Mutating a minibinder against a Prolixibacteraceae outer membrane beta-barrel protein

The target was an outer membrane protein beta-barrel domain-containing protein from Prolixibacteraceae, possibly just one domain of it. The site combined its greasy N-terminal helix with neighbouring strands and loops.

Target sequence: MKKLILLIISAFFALQLQAQPNNYPNEIYLGVKGGSTFSHVRFHPTVKQVMLEGYSGGIVFRDISEPHVGLQVELNYSQRGWKEHTDAGVDYERQLDYFVLPIMTHVNIGNKGFRFFINLGPSVSYLYTDKEIFTPAADATYTPNDYYGKPVDTGFDFQFVGAAGFEWRFKNGNGLMLDSRLYYSLPSLFDPKKSTYDSSQLQTIEVTMAYLFRLNKKKKD

Starting binder, 88 residues: KEYIFKIIFKLLEIIVKNFLSPEQYKKYIKEIKKIKKEKNDKKKIEKIVKIMEEIVLDILKNPPPYAKKAIFYLFIIYFLLKILEDSN

Backbone model:
Amino acid sequence: MKKLILLIISAFFALQLQAQPNNYPNEIYLGVKGGSTFSHVRFHPTVKQVMLEGYSGGIVFRDISEPHVGLQVELNYSQRGWKEHTDAGVDYERQLDYFVLPIMTHVNIGNKGFRFFINLGPSVSYLYTDKEIFTPAADATYTPNDYYGKPVDTGFDFQFVGAAGFEWRFKNGNGLMLDSRLYYSLPSLFDPKKSTYDSSQLQTIEVTMAYLFRLNKKKKD
Amino acid sequence: KEYIFKIIFKLLEIIVKNFLSPEQYKKYIKEIKKIKKEKNDKKKIEKIVKIMEEIVLDILKNPPPYAKKAIFYLFIIYFLLKILEDSN
Repeated sequence: MKKLILLIISAFFALQLQAQPNNYPNEIYLGVKGGSTFSHVRFHPTVKQVMLEGYSGGIVFRDISEPHVGLQVELNYSQRGWKEHTDAGVDYERQLDYFVLPIMTHVNIGNKGFRFFINLGPSVSYLYTDKEIFTPAADATYTPNDYYGKPVDTGFDFQFVGAAGFEWRFKNGNGLMLDSRLYYSLPSLFDPKKSTYDSSQLQTIEVTMAYLFRLNKKKKD
Repeated sequence: KEYIFKIIFKLLEIIVKNFLSPEQYKKYIKEIKKIKKEKNDKKKIEKIVKIMEEIVLDILKNPPPYAKKAIFYLFIIYFLLKILEDSN
């Protein structure tokens, strides 16, 4: 499976670099987005946790270069992480703020006023801050997990992103977008060689809204 | 499940029919028919992964018109395979 996704991503980028002109008039958009995040970490072995709720925001670039098919690239700030609530009354919160660069194939269907879309592709993220918030138990008998008080082992994260949503389009060519997206992280946060956990992969759901400005609207004759 | 495999095979057939040469279509449609008969889900997934790797390499060697649509279908199939793998 890892070889397959690398081949698909390589083909995706190779086709962008070989951009042979076709006669399709491109639709180019620039936008701003904001939304809510819901994230946790898949530990193996399992850690009891609840999802961390946070916020995201950023800019969107979209180039529709084939009928119903294009490229969407974003640069976002996203609050991710997880929360633990133990039976001993310990609340542990780890907030990981990333700069996120998703690079996705955009596919849409619909008419001039309303579109459904799906976006799929890779994402690269850079860890900007790591906050640890922790309420100790009244009884000092609990044993902290081995990552408490320790940094995440890497500042970069790589994800597969899948998104689906709706877009309302106005007469001037601009649009309002609403989507739901899943970031599925491939590497672990904590090195299996330095941790009691074999894996620790982020999973993030985002619900976002964006306003898109059409940059190259062409009038009919 | 069985429904997810049906979607995967439909998408594979769309890719090989519309984005590859007639010679490649004949080859891959035969291989897809063989894979459909595989009873073991893990082996079925492995065979789908292998045929997808071959298809991607063929697209890279001779990129068809509107190849981005073919890549989009390949991303969908990858996601569906990930769901099947996680459920097994």

The binder's third helix lay along the target's N-terminal helix, while its fourth touched both that helix and strand residues such as T105, L120 and F160. All structures here were predicted, and every binding outcome came from scoring them, with nothing measured. Mutations always refer to the binder, and each candidate was built on and compared with the best design so far.

The first candidate combined P63G, at a loop proline touching target L15, with L81E, at a fourth-helix leucine touching target M1. It scored below the start, and its position on the target was uncertain. A floppier loop or a charge beside the methionine could have been responsible.

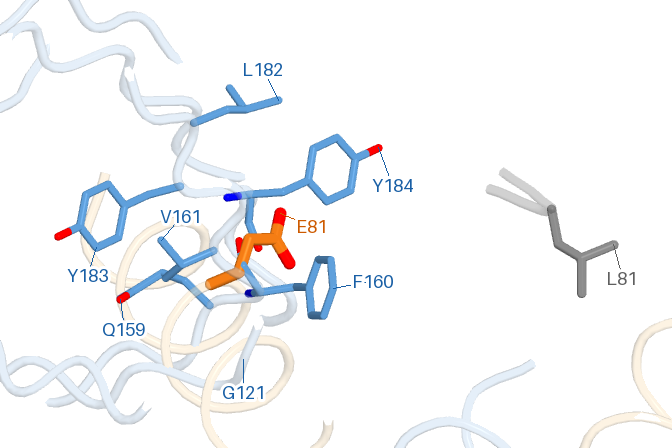
L81E, overlaid on the earlier pose near target F160 and Y184, with the old side chain gray, the new one orange and target residues blue. Each close-up shows one of several predicted models, with close polar atoms joined by dashes; only those that persist from model to model count as bonds in the text.

Candidate 2 made F72R, L74V, Y78K and E85D in the fourth helix. F72 had rested on target T105, V107, I118 and L120, L74 on I8, and Y78 on M1, L4 and I5, while E85 grazed M1. The set was predicted to weaken binding and gave no reliable placement. Two positive charges in place of rings probably suited this oily surface poorly.

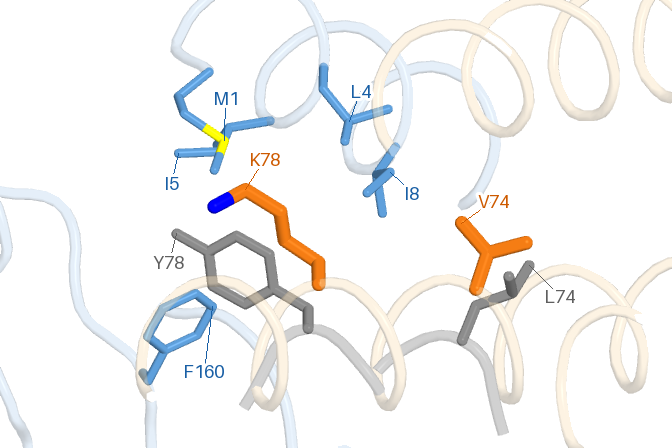
Y78K and L74V beside target M1, L4, I5, I8 and F160.

F72Y and I76Q came next, changing that same phenylalanine and an isoleucine that touched target L120. The pair was inferior by the score, with no dependable binding mode. Both added polar groups facing mostly nonpolar strand residues, which may have been costly to bury.

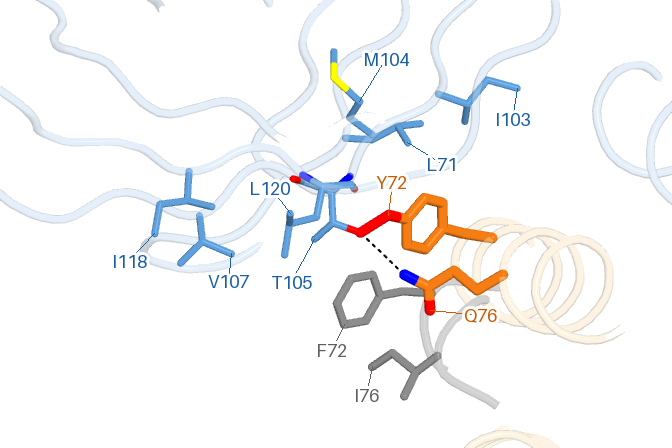
F72Y and I76Q near target T105, V107, I118 and L120.

Candidate 4 carried I45K, I76A and E85Y. In the third helix, I45 had no lasting target contact; I76 touched target L120 and E85 skimmed target M1. This was predicted to strengthen binding and became the best design so far. Y85 now lay against target M1, A76 only brushed L120, K45 stayed clear, and binder K68 gained packing with target Q16. A ring plausibly covered methionine better than a carboxylate did, though no mutation was tested alone.

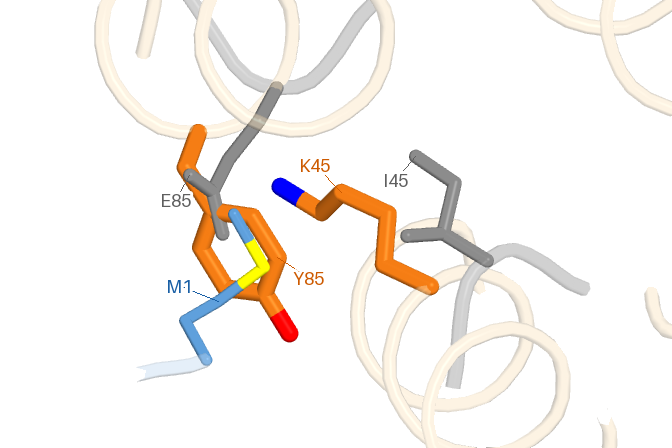
E85Y and I45K, with target M1.

Candidate 5 paired L60Q, where the third helix touched target A11, with K69Q, where the fourth touched target V69. It scored lower and could not be placed with confidence. Losing a nonpolar partner for the target's alanine was one possible cause.

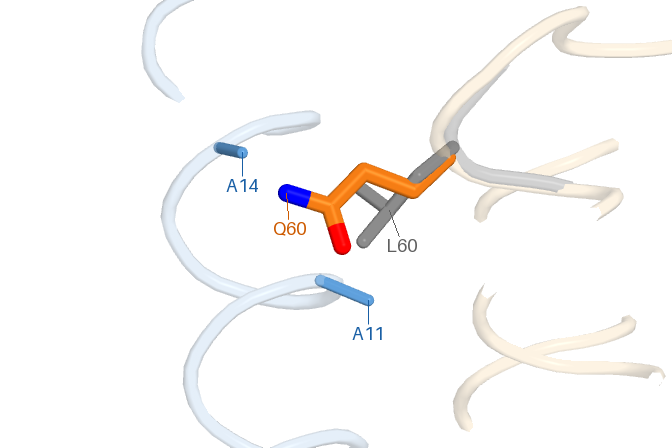
L60Q, overlaid on the earlier pose near target A11 and A14.

Candidate 6 added Y73K, at a fourth-helix position with no stable target contact, plus A76I and Y85E, restoring the starting residues near target L120 and M1. The combination was predicted to be very damaging, and the pose became uncertain. That fitted a benefit from A76 or Y85, but the new lysine might also have hurt.

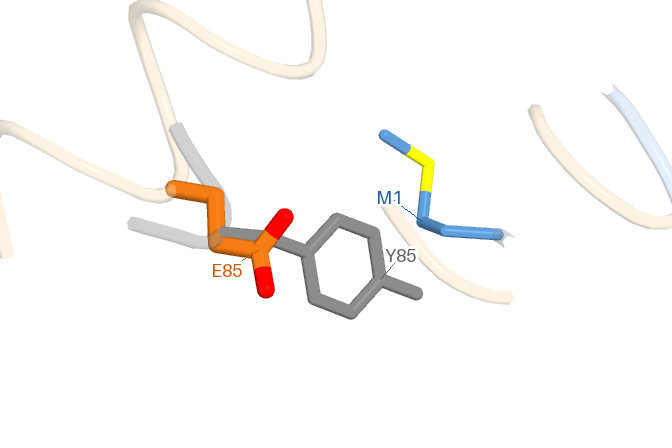
Y85E beside target M1.

M52V, E53R, F72L and F75R made up candidate 7. M52 had touched target L4, E53 touched K3, L4 and L7, and F72 sat on the strands. F75 reached both target helix (I5, I8, I9, F12) and strands (L120, G121, P122, F160). The candidate scored far below the best design so far, without a trustworthy pose. Arginine in that hydrophobic pocket was a likely problem, as was reversing the charge that had formed a salt bridge with target K3 at the start.

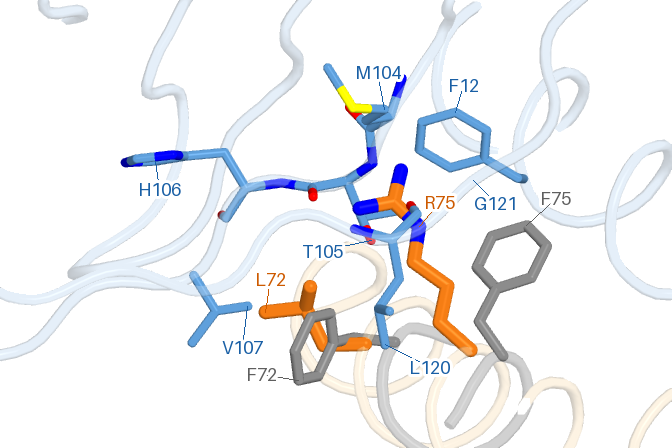
F75R and F72L, overlaid on the earlier pose near target F12, T105, V107 and L120.

Candidate 8 tried V56I, at a third-helix valine touching target L7 and I8, F72A and F75W at the two strand-facing rings, and Y85F beside target M1. These were predicted to be tolerated, scoring about level, and were not kept. I56 held the same partners, A72 merely grazed target V107, and F85 had no lasting contact. W75 retained much of the pocket and hydrogen bonded to target T105, while binder Y66, K68 and Y78 gained contacts. The larger indole may have helped offset the missing ring at 72.

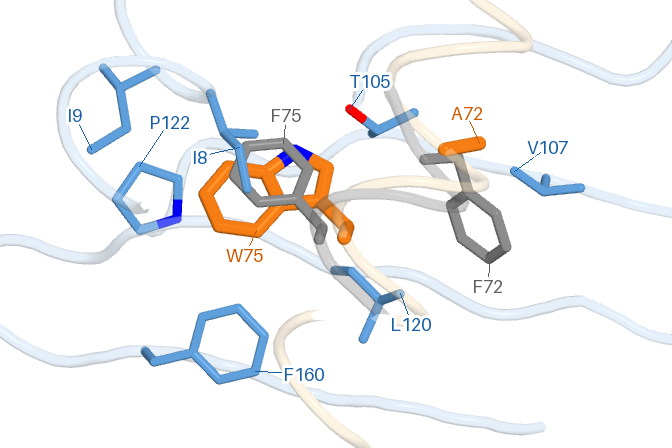
F75W and F72A among target I8, I9, T105, V107, L120 and F160.

Candidate 9 combined E23D, in the second helix away from the interface, with K82Q, at a fourth-helix lysine touching target M1 and Y184. It was superior by the score, and both were carried forward. Q82 kept those partners, D23 made no contact, and binder I71 picked up packing with target A11. A neutral amide may have sat more comfortably there than a charge.

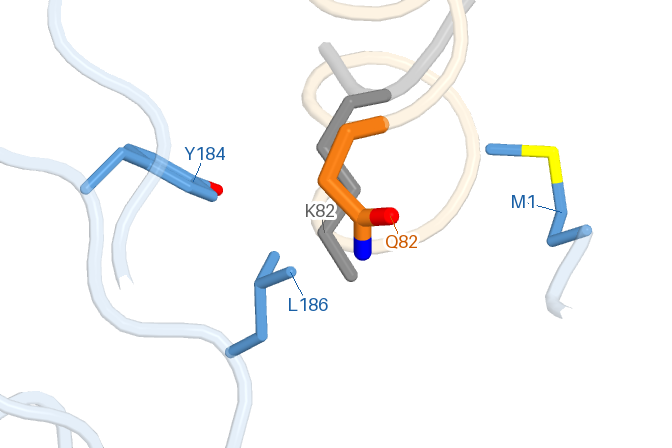
K82Q near target M1, Y184 and L186.

Next were E54K, V56I, L74Y and N88D. Neither third-helix E54 nor terminal N88 had a regular target contact, whereas V56 touched target L7 and I8, and L74 touched I8. The set was predicted to be advantageous and was retained. I56 extended to target A11, Y74 stayed on I8, and K54 and D88 remained free. Binder L60 gained target L15, and A67 and K68 hydrogen bonded to target E66 and Q16 respectively, although E53 lost target L4 and F75 lost F12. Larger side chains may have fitted the target helix more snugly, but V56I had also appeared in a level result.

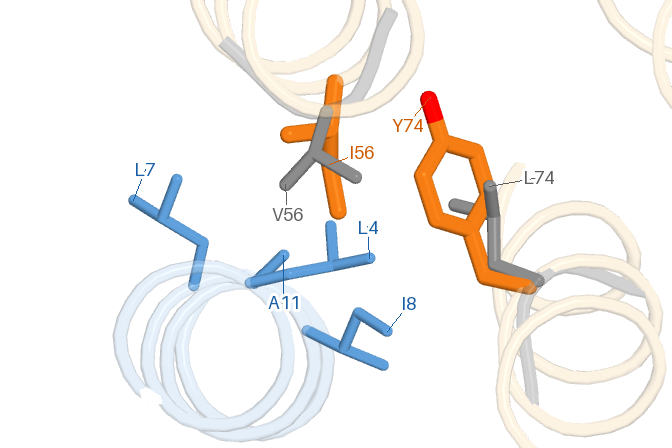
V56I and L74Y along target L4, L7, I8 and A11.

Candidate 11 brought F72V, at the ring on the target strands, and L81R, at the leucine against target M1. It was predicted to weaken binding greatly, and its placement was unreliable. It shrank 72 without enlarging 75 and put another charge at 81, and either could have mattered.

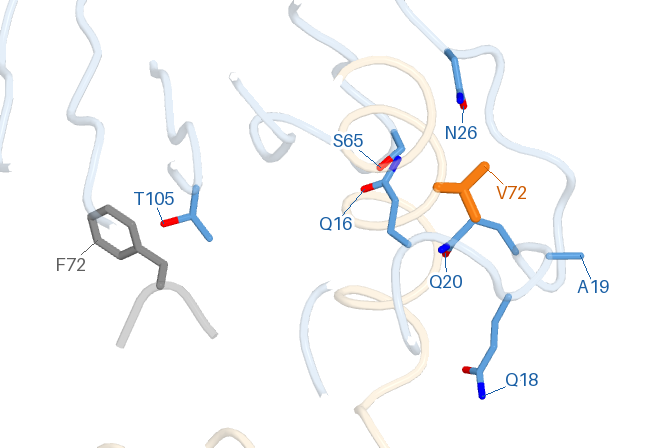
F72V, overlaid on the earlier pose near target Q16, S65 and T105.

In candidate 12 the mutations were P63I, Y78V and L81V. P63 had touched target L15, Y78 spanned target M1, L4, I5, I8 and F160, and L81 touched M1. It was far inferior by the score, with no settled pose. All the replacements were hydrophobic, so shape probably mattered too: valine has less reach and is a poorer helix former than leucine.

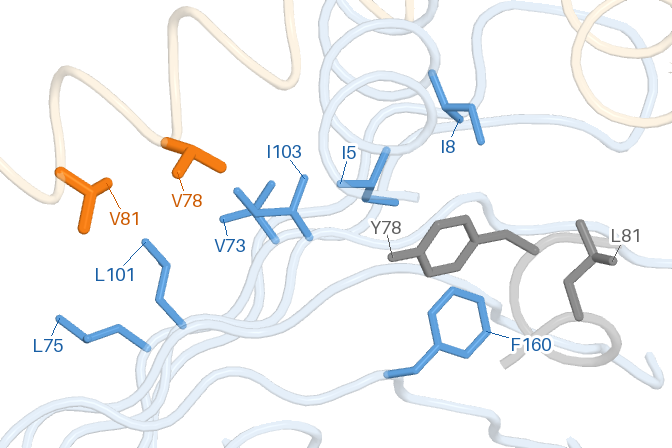
Y78V and L81V, overlaid on the earlier pose near target I5, I8 and F160.

Candidate 13 made K10I in the first helix and K69G, Y73I and S87D in the fourth. Only K69 had a consistent partner, target V69. It scored above the best design so far and replaced it. G69 just brushed target E66 and V69, the other new residues made no lasting contact, and binder D86 lost packing with target Y184. The contacts did not explain the gain, but the lysine at 69 appeared dispensable.

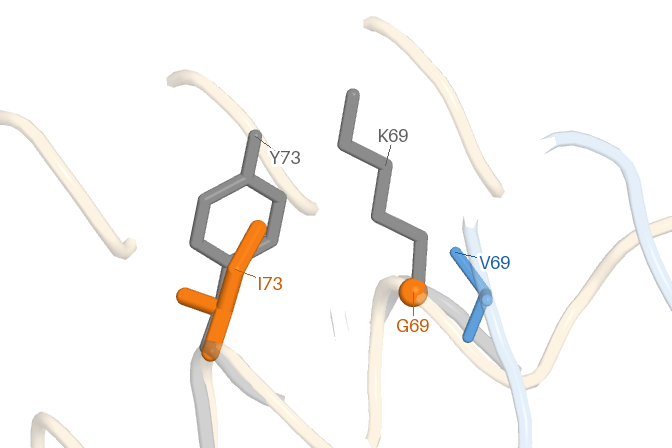
K69G and Y73I, with target V69.

V49A, M52K, A76Y and Q82I formed candidate 14. V49 and M52 both touched target L4, A76 grazed L120, and Q82 touched M1 and L186. The result was predicted to be highly damaging and could not be positioned reliably. Poorer hydrophobic cover for target L4, or crowding from tyrosine at 76, could have accounted for it.

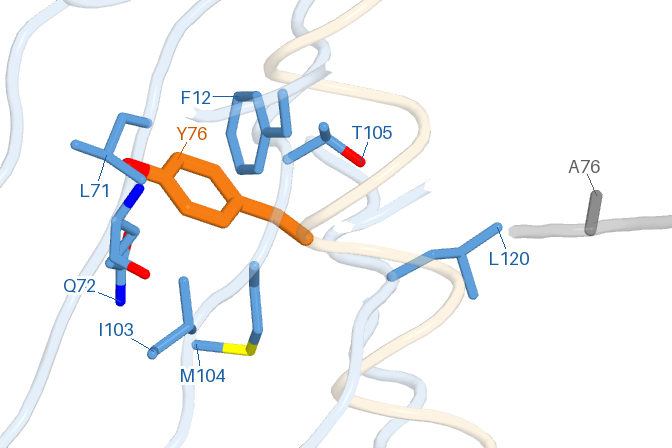
A76Y, overlaid on the earlier pose near target F12, T105 and L120.

Candidate 15 carried K1D at the N-terminus and I15V in the first helix, both off the interface. The pair was predicted to strengthen binding and was kept. Neither new residue engaged the target and binder I56 lost target I8, so the contacts offered no explanation.

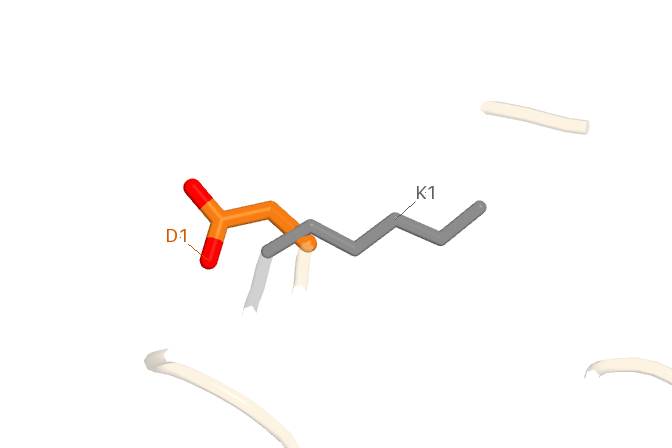
K1D, with no target residue close enough to draw.

Candidate 16 combined P65A, F72Y, A76P and Y85I. The backbone of loop residue P65 had hydrogen bonded to target N22, F72 sat on the strands, A76 grazed target L120, and Y85 touched M1. It scored far lower. A65 and I85 kept their partners and P76 touched target T105 and L120, but Y72 moved to target F12, V69, G70 and L71, hydrogen bonding to Q16, S65 and T105. Binder L60 lost target L15, and A67 and K68 lost hydrogen bonds to E66 and Q16, despite added packing by E53, I56 and F79. The hydroxyl may have drawn the ring off its patch, and proline may have distorted the helix.

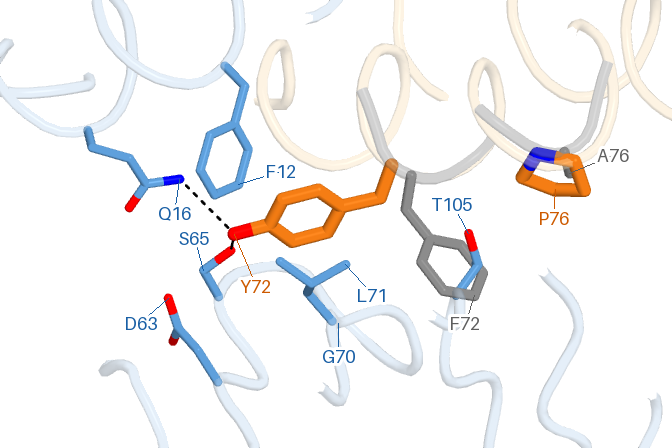
F72Y and A76P near target F12, Q16, S65 and T105, with the old binder overlaid on the new pose.

The overall best was candidate 15, which accumulated the mutations of candidates 4, 9, 10 and 13 plus its own. It scored far above the start and had a confidently predicted interface.

Final binder: DEYIFKIIFILLEIVVKNFLSPDQYKKYIKEIKKIKKEKNDKKKKEKIVKIMEKIILDILKNPPPYAKGAIFIYFAIYFLLQILYDDD

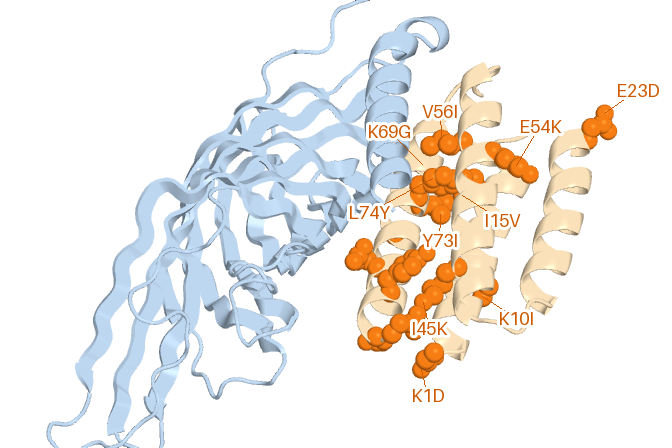
The whole final complex, with the target pale blue, the binder pale orange and side chains that differ from the start as orange spheres.

For this target, the predictions favored a broad hydrophobic face with polar contacts at its edges. Binder F72 covered the strands, F75 bridged strands and helix, and F79 met target F160 and Y184. Binder V49, M52, I56, L60, P63, I71, Y74 and Y78 lined the target helix, while L81, Y85 and neutral Q82 surrounded target M1. At the edges, binder K68 hydrogen bonded to target Q16 and S65, the backbone at 65, 67 and 68 to target N22 or E66, and D86 to target Y184. Small residues at binder 69 and 76 were part of improved designs.

The predictions argued against charges at binder 52, 72, 75, 78 and 81, tyrosine at 72, valine at 78 or 81, bulk or proline at 76, and replacing P63. Giving up F72 was tolerated only in the candidate that also had W75. Since every candidate changed several positions, these were preferences inferred from combinations, and real binding remained untested.